# Designing a minibinder against a bacterial methyltransferase domain

The site on this bacterial methyltransferase domain-containing protein poses a mixed chemical problem. Arginines lie among aromatic and aliphatic side chains across helices, strands and loops, so a binder must accommodate charged and nonpolar surfaces side by side.

Target sequence: MRGRVLDAGCGAGRVALELQARGREVVAIDISPGAVDVARRRGVLDARVLAFEDVVAELGRFDTVVMYGNNFGLFGGEAKARRLLRRLRPMAGRIVASTRNPYDTDDAAHLAYQERNRRRGRMPGQLRLRVRYRDYASPSFDYLIASPEELEALVDGTGWRVGRVIPGEPLYVAVLD

Starting 70-residue minibinder: MRFRSFRVKARVRRSKGGAIVEIIFTFTDGRNRYVFYVDLEFDDEDFSDESLSSLGPFFASLVFFSFFYV

Modelled complex:
């Protein structure tokens, strides 16, 4: 068994289960108690209710942080992303994250939303959302999609670099190291 | 990737000073039914209901993976 993995935004546990089946030690986190409950019921051994921005050194060190299924979005926005990247640098050797290029669209409503973000000093692909399950409601939080070029700019000065971009549709995968 | 018994609905809710596109994810594993909600929050009244309705399905496909990547 090699490497300890943080599965950030684990959802219903598919990625965590796959990694466990391959002999990896996984800590799986999600802000949604319902998602964590499903993940645990499906066999994820260490699933925790925890927001990505609340990740702390007590979790230990990870060889890889995985953020599949568009979970790059948990970085939220420019300032938060840079802050979290700096925090993760001593805690992780690599980040593997999927996201979507927000500019891959010609829909007028999408373009208008991006322009509104620009006027407010936000990255164009920044969303604001809240998750709810039964009686639970999260605080509102930011969620980010970014182009590869924006990702390069975002990691500058954080101790991370974009080592690889794996193209795909609708999501691409970035490997940060 | 394909989810069995997975459904997504979206609806627009207006309030003073903004709007919410409520995205409803329904998933079943054959025994249990799970219903999750994502509220996309807009603090701008200038978007029409038609524009917000167009945004919902687009953003649902982006956010859906965060909670339901099965």
């Amino acid at each position: 068994m090699r490497g300890r993995v943080l599965d950030a935004g684990c959802g219903a546990g598919r990625v965590a289960l796959e990694l466990q089946a391959r002999g990896r030690e996984v800590v799986a986190i999600d802000i949604s108690p319902g998602a964590v409950d499903v993940a645990r019921r499906r066999g994820v051994l260490d699933a925790r209710v925890l927001a990505f921005e609340d990740v702390v050194a007590e979790l230990g060190r990870f060889d890889t942080v995985v953020m599949y299924g568009n979970n790059f979005g948990l970085f939220g926005g420019e300032a938060k992303a840079r802050r979290l990247l700096r925090r993760l640098r001593p805690m992780a050797g690599r980040i593997v994250a999927s996201t979507r290029n927000p500019y891959d669209t010609d829909d007028a409503a999408h373009l208008a939303y991006q322009e509104r973000n620009r006027r407010r000093g936000r990255m164009p692909g920044q969303l604001r959302l809240r998750v709810r399950y039964r009686d639970y409601a999260s605080p509102s939080f930011d969620y980010l999609i970014a182009s590869p070029e924006e990702l390069e700019a975002l990691v500058d000065g954080t101790g991370w670099r974009v080592g690889r971009v794996i193209p795909g549709e609708p999501l691409y995968v970035a490997v940060l190291d | 990737m394909r989810f069995r018994s997975f459904r997504v609905k979206a609806r627009v809710r207006r309030s003073k000073g903004g709007a919410i596109v409520e995205i409803i994810f329904t998933f079943t594993d054959g025994r249990n039914r799970y219903v999750f909600y994502v509220d996309l929050e807009f603090d701008d009244e200038d978007f029409s209901d038609e524009s917000l309705s167009s945004l919902g399905p687009f953003f649902a496909s982006l956010v859906f993976f965060s909670f339901f990547y099965v």

All structures and binding outcomes here are computed predictions, not experimental measurements. Each round mutates the parent sequence, the best design so far, and its mutations are carried forward only if favored. Target residues are labelled as such; all others belong to the binder.

## Round 1

Asp39 to Ile with Glu41 to Ala is strongly disfavored by the calculation. In the parent sequence, these strand 3 residues pair backbone to backbone with target Arg130 and Arg128. Asp39 also forms salt bridges with target Arg130 and Arg132, while Glu41 hydrogen-bonds to target Ser140. The variant cannot be placed reliably, possibly because it loses charge complementarity.

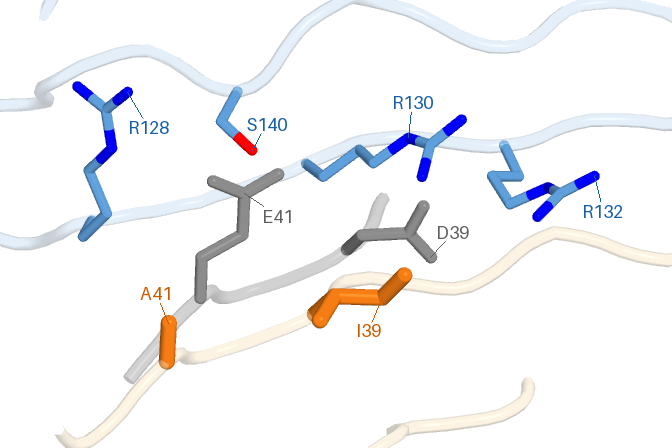
Asp39 to Ile and Glu41 to Ala near target Arg128, Arg130, Arg132 and Ser140, with old side chains gray, new ones orange and target residues blue. Only one of the repeated predictions is pictured each time, with dashes for its possible hydrogen bonds; the text follows the consensus of the predictions, so the two can differ.

## Round 2

Tyr37 to Lys with Phe58 to Trp is disfavored. Lys37 keeps the strand pairing with target Arg132 but brings a positive charge beside it, a plausible penalty. On the helix, Trp58 meets target Arg100 and His110 as phenylalanine does.

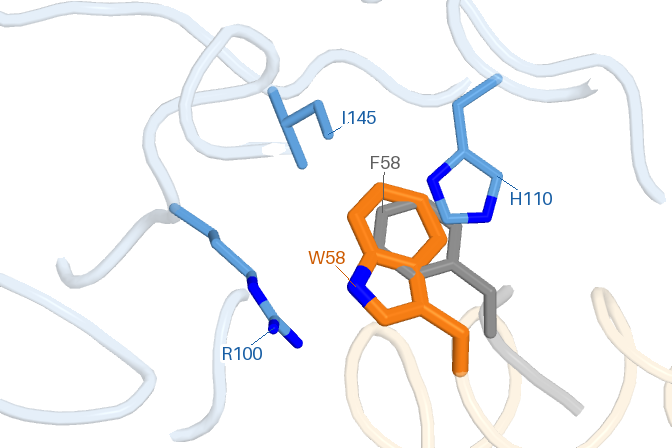
Phe58 to Trp beside target Arg100, His110 and Ile145.

## Round 3

Phe47 to Leu and Tyr69 to Asp, both in loops, are together disfavored. Phe47 rests against target Ala112, Tyr113 and Arg116, whereas the smaller leucine only grazes that helix, which may explain the result. Position 69 has no lasting contact before or after.

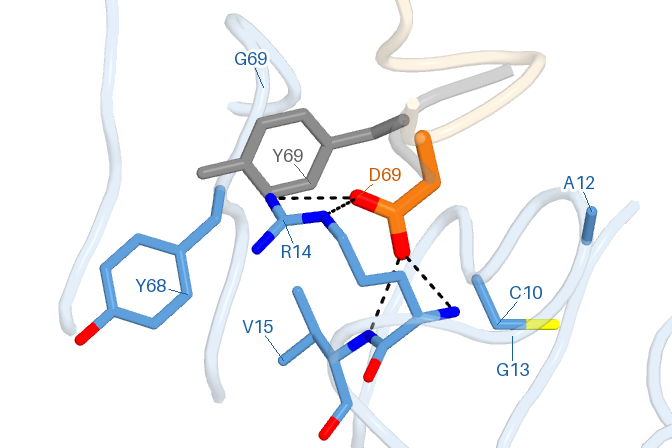
Tyr69 to Asp near target Arg14, Val15 and Tyr68.

## Round 4

Phe58 to Leu with Phe65 to Met leaves the calculation essentially unchanged. Leu58 keeps target His110 but loses target Arg100, and position 65 trades target Gly69 for target Leu171. Neither helix position appears to require a ring, though new contacts from Met1 and Phe3 may compensate.

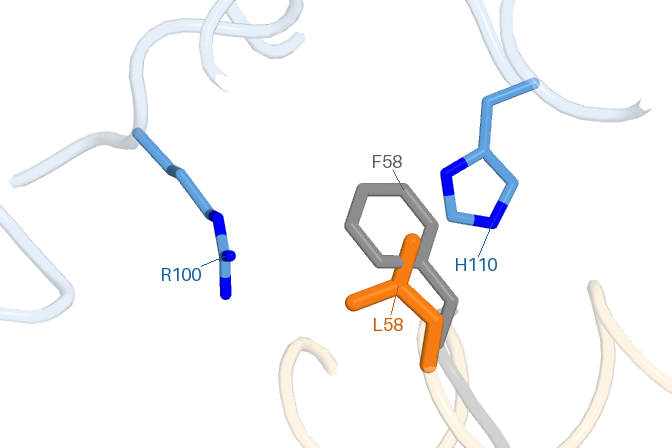
Phe58 to Leu beside target Arg100 and His110.

## Round 5

Phe47 to Met with Leu62 to Phe is neither favored nor disfavored. Met47 retains only target Arg116. On the helix, Phe62 stays against target Arg100 and Ile145, adding packing with target Asn70 and a backbone hydrogen bond to target Tyr143. A loss and a gain may be cancelling.

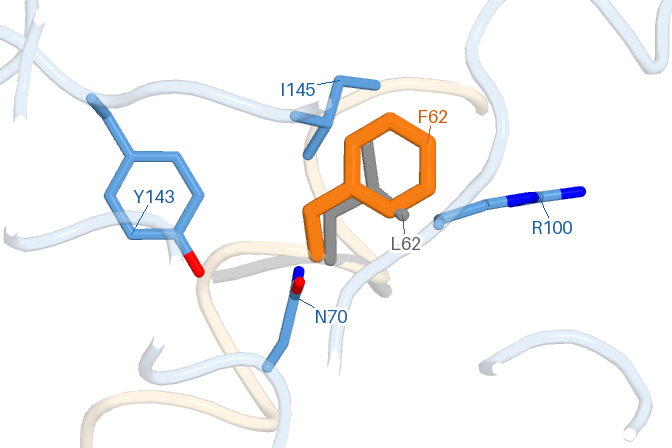
Leu62 to Phe among target Asn70, Arg100, Tyr143 and Ile145.

## Round 6

Phe36 to Met and Val38 to Lys, on strand 3, make a disfavored pair. Met36 still touches target Tyr133, but position 38 moves from target Leu129 to target Val131. Placing a charge against these nonpolar side chains is probably costly.

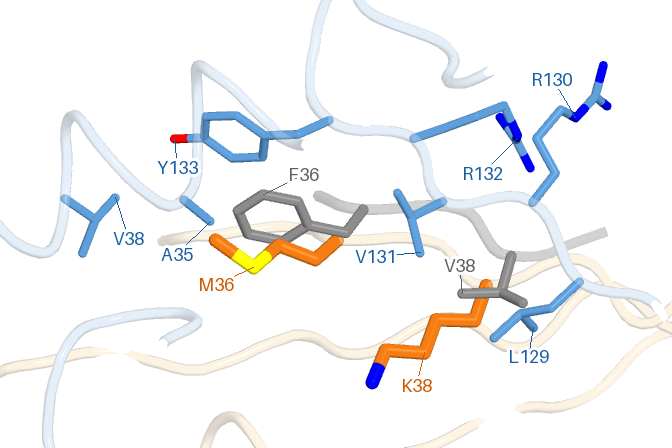
Phe36 to Met and Val38 to Lys near target Leu129, Val131 and Tyr133.

## Round 7

Asp43 to Pro with Ser51 to Thr is favored by the calculation, and both mutations enter the parent sequence. Loop position 43 gives up salt bridges with target Arg120 and Arg122, while helical Thr51 settles against target Ala109, which serine only brushes. Met1 gains contact with target Arg42, and Phe3 with target Ala12 and Val38. Proline may stiffen the loop and threonine's methyl may improve packing, but neither is tested alone.

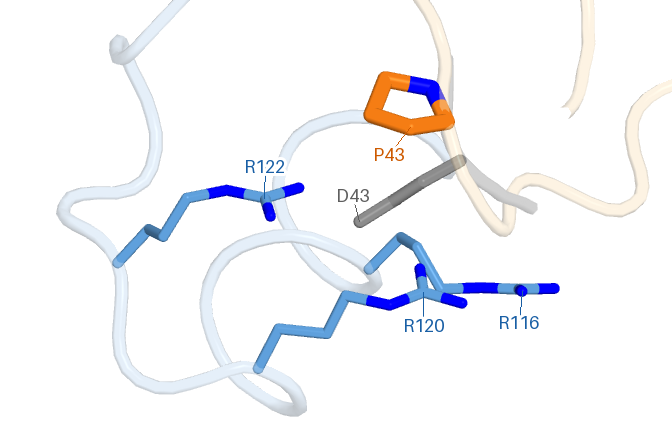
Asp43 to Pro near target Arg116, Arg120 and Arg122.

## Round 8

Glu41 to Lys with Ser61 to Asn is roughly neutral. Lys41 replaces a salt bridge to target Arg130 with a like-charge approach, yet keeps its backbone pairing and packing with target Arg128 and its hydrogen bond to target Ser140. Position 61 still skims target Arg100. The acid at 41 seems dispensable, although a new salt bridge from Asp44 to target Arg120 may offset its loss.

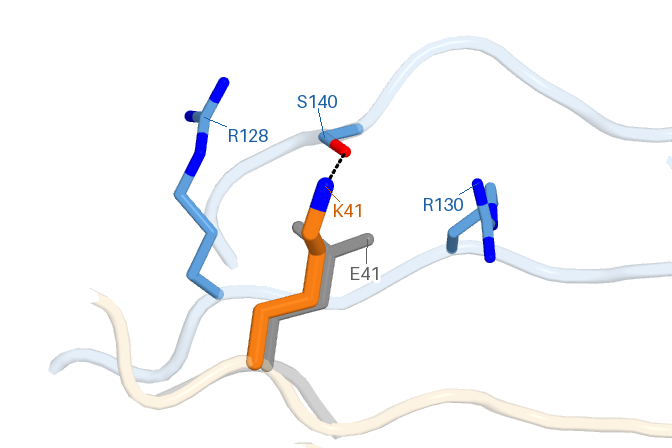
Glu41 to Lys beside target Arg128, Arg130 and Ser140.

## Round 9

Phe47 to Glu with Ser66 to Gly is heavily disfavored. Glu47 leaves the target helix, and the packing of Thr51 and Leu55 there diminishes. Gly66 loses serine's hydrogen bonds to target Gly69 and Asn71, and glycine may also loosen the binder helix. Either mutation could dominate.

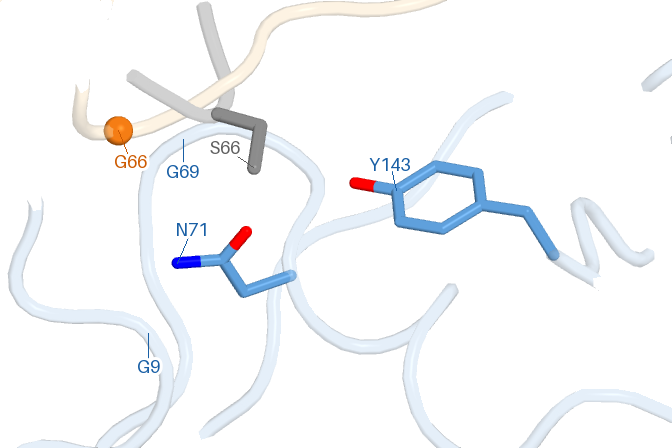
Ser66 to Gly near target Gly69, Asn71 and Tyr143.

## Round 10

Met1 to Trp and Asp39 to Trp give a strongly disfavored variant. Position 1 lets go of target Arg41 and Arg42, while Trp39 loses the strand pairing with target Arg130 and the salt bridges to target Arg130 and Arg132. The binder shifts, suggesting that a bulky neutral ring cannot replace that anchor.

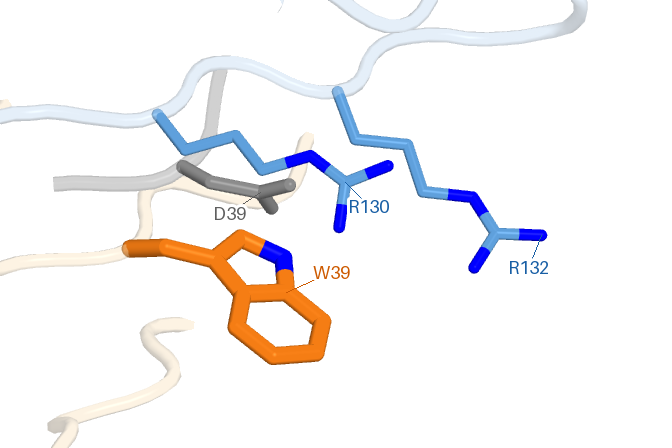
Asp39 to Trp beside target Arg130 and Arg132.

## Round 11

Phe58 to Leu with Phe65 to Glu makes little difference to the calculation. Leu58 keeps target His110 but loses target Arg100 and Ile145. Glu65 only brushes target Gly69, Pro170 and Leu171, where the ring sits in the parent sequence. Again, this aromatic packing appears expendable.

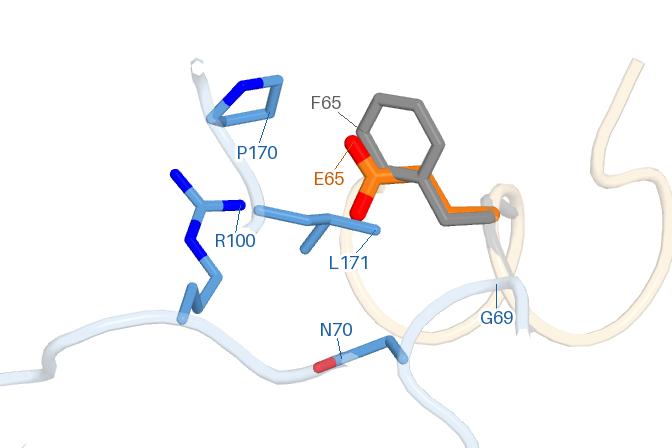
Phe65 to Glu near target Gly69, Asn70, Arg100, Pro170 and Leu171.

## Round 12

Val38 to Glu with Phe47 to Leu is sharply disfavored, and no dependable binding arrangement emerges. Leu47 also appears in the milder setback of round 3, so suspicion falls on Glu38, which would put a carboxylate where valine covers target Leu129.

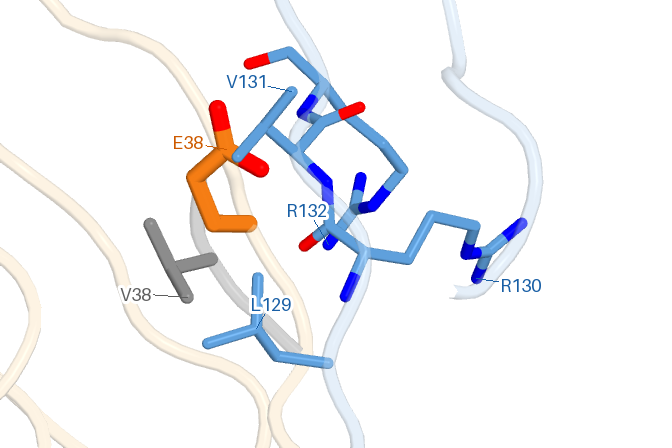
Val38 to Glu, overlaid on the parent's pose, near target Leu129, Arg130 and Val131.

## Round 13

Glu41 to Asn with Leu55 to Lys is strongly disfavored by the calculation. Asn41 keeps its backbone pairing with target Arg128 but loses its links to target Arg130 and Ser140. Lys55 abandons leucine's patch on target Ala109, His110 and Tyr113, and the binder moves. Since position 41 tolerates lysine, lost hydrophobic packing at 55 is a likely cause, though asparagine's shorter reach may contribute.

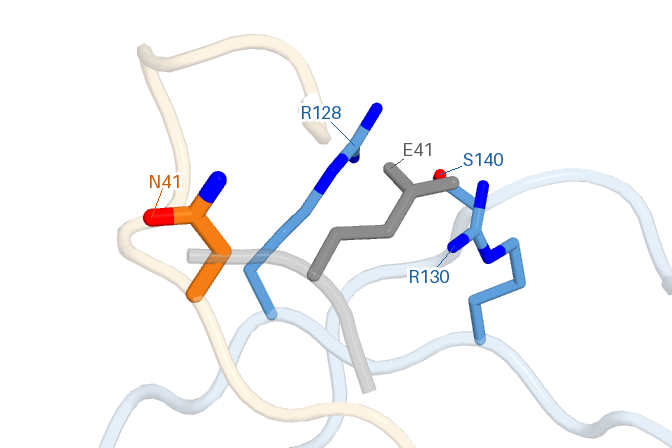
Glu41 to Asn beside target Arg128, Arg130 and Ser140.

## Round 14

Asp39 to Asn with Phe65 to Ala is heavily disfavored, leaving no trustworthy model of the complex. Asparagine is close to aspartate in shape but cannot form salt bridges with target Arg130 and Arg132. Position 65 has already shed its ring without penalty, which points toward the missing charge without clearing alanine.

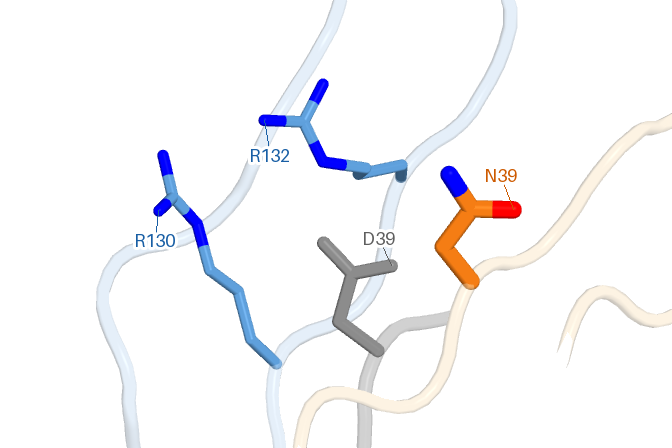
Asp39 to Asn beside target Arg130 and Arg132.

## Round 15

Leu62 to Ile and Phe65 to Asp are favored together and join the parent sequence. Ile62 keeps target Arg100 and Ile145 while adding target Asn70 and Tyr143. Asp65 exchanges packing against target Pro170 and Leu171 for a hydrogen bond to target Asn70 and a salt bridge with target Arg100, which Ser61 now hydrogen-bonds to as well. Glutamate makes no such bridge in round 11, so the shorter acid may fit better, at least alongside Ile62.

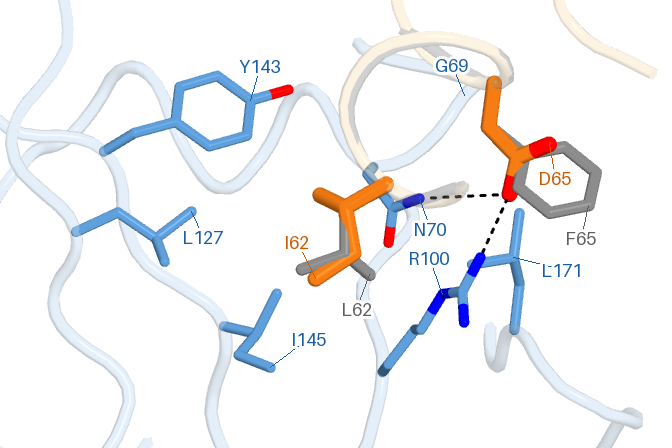
Leu62 to Ile and Phe65 to Asp among target Asn70, Arg100, Tyr143 and Ile145.

## Round 16

Val35 to Phe with Tyr37 to Val is disfavored. On strand 3, position 35 still only grazes target Tyr133, and Val37 retains backbone pairing and packing with target Arg132. The contacts do not explain this result.

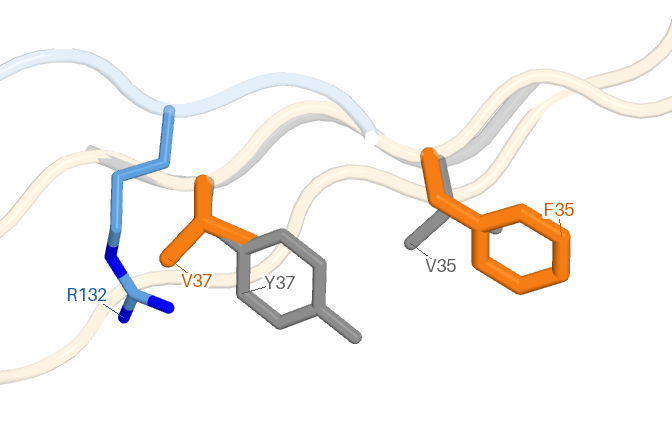
Tyr37 to Val and Val35 to Phe near target Arg132.

## Round 17

Combining Glu41 to Gln with Phe59 to Arg is disfavored by the calculation. Gln41 loses the salt bridge to target Arg130 but keeps its other contacts. Helical Arg59 still lies against target Tyr113 and Leu127, a largely nonpolar surface that probably suits phenylalanine better.

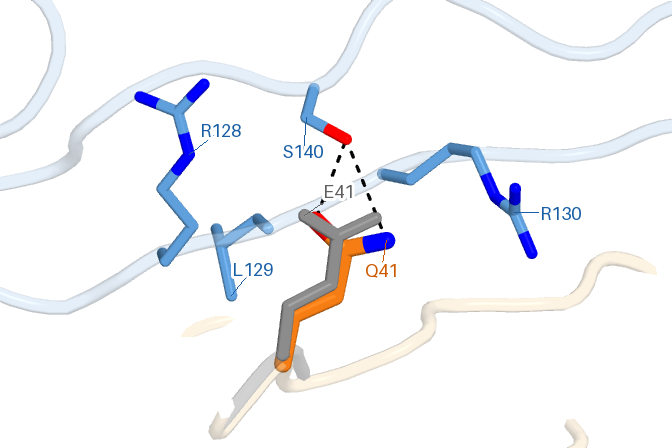
Glu41 to Gln beside target Arg128, Arg130 and Ser140.

## Round 18

Glu22 to Asp with Ile62 to Thr is disfavored. On strand 2, Asp22 preserves the salt bridge to target Arg132. Thr62 gains a hydrogen bond to target Arg100 but loses target Tyr143 and Ile145, and Asp65 loses its polar contacts. The smaller, polar side chain may underfill this pocket.

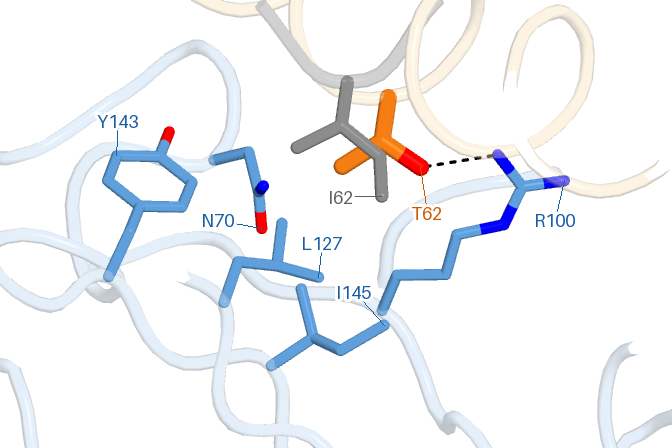
Ile62 to Thr among target Asn70, Arg100, Tyr143 and Ile145.

## What this target wants from a binder

The best design comes from round 15 and is predicted to bind better than the start. It carries Asp43 to Pro, Ser51 to Thr, Leu62 to Ile and Phe65 to Asp.

Final sequence: MRFRSFRVKARVRRSKGGAIVEIIFTFTDGRNRYVFYVDLEFPDEDFSDETLSSLGPFFASIVFDSFFYV

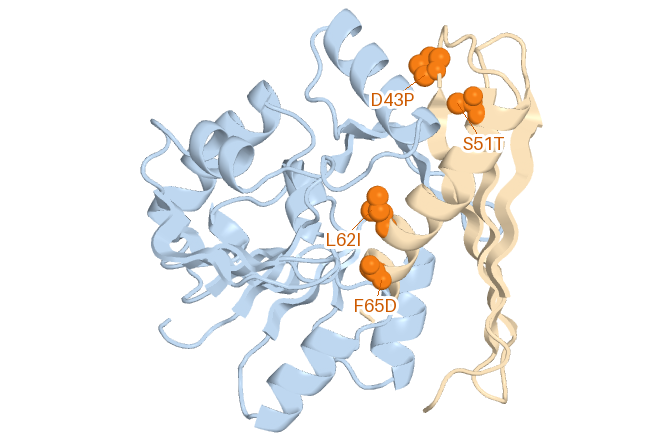
The final complex, with the target pale blue, the binder pale orange and side chains that differ from the start as orange spheres.

Because the mutations come in pairs, preferences at single positions remain inferences. The predictions favor a strand whose positions 37, 39 and 41 pair with target Arg132, Arg130 and Arg128. Aspartate at 39 is the clearest preference, as every variant replacing it is strongly disfavored. Tyrosine at 37 and nonpolar valine at 38 are worth keeping, while the charge at 41 appears negotiable.

The predictions also favor hydrophobic Phe47, Leu55 and Phe59 around target Tyr113, with Pro43 and Thr51 together in the loop and helix. Near target Arg100 and Asn70, they favor Ile62 paired with Asp65, followed by a hydrogen-bonding serine at 66. Position 58 accepts leucine as well as phenylalanine. The changes to avoid, by these calculations, are neutralizing 39, adding charge at 37, 38, 47, 55 or 59, and placing threonine at 62 or glycine at 66.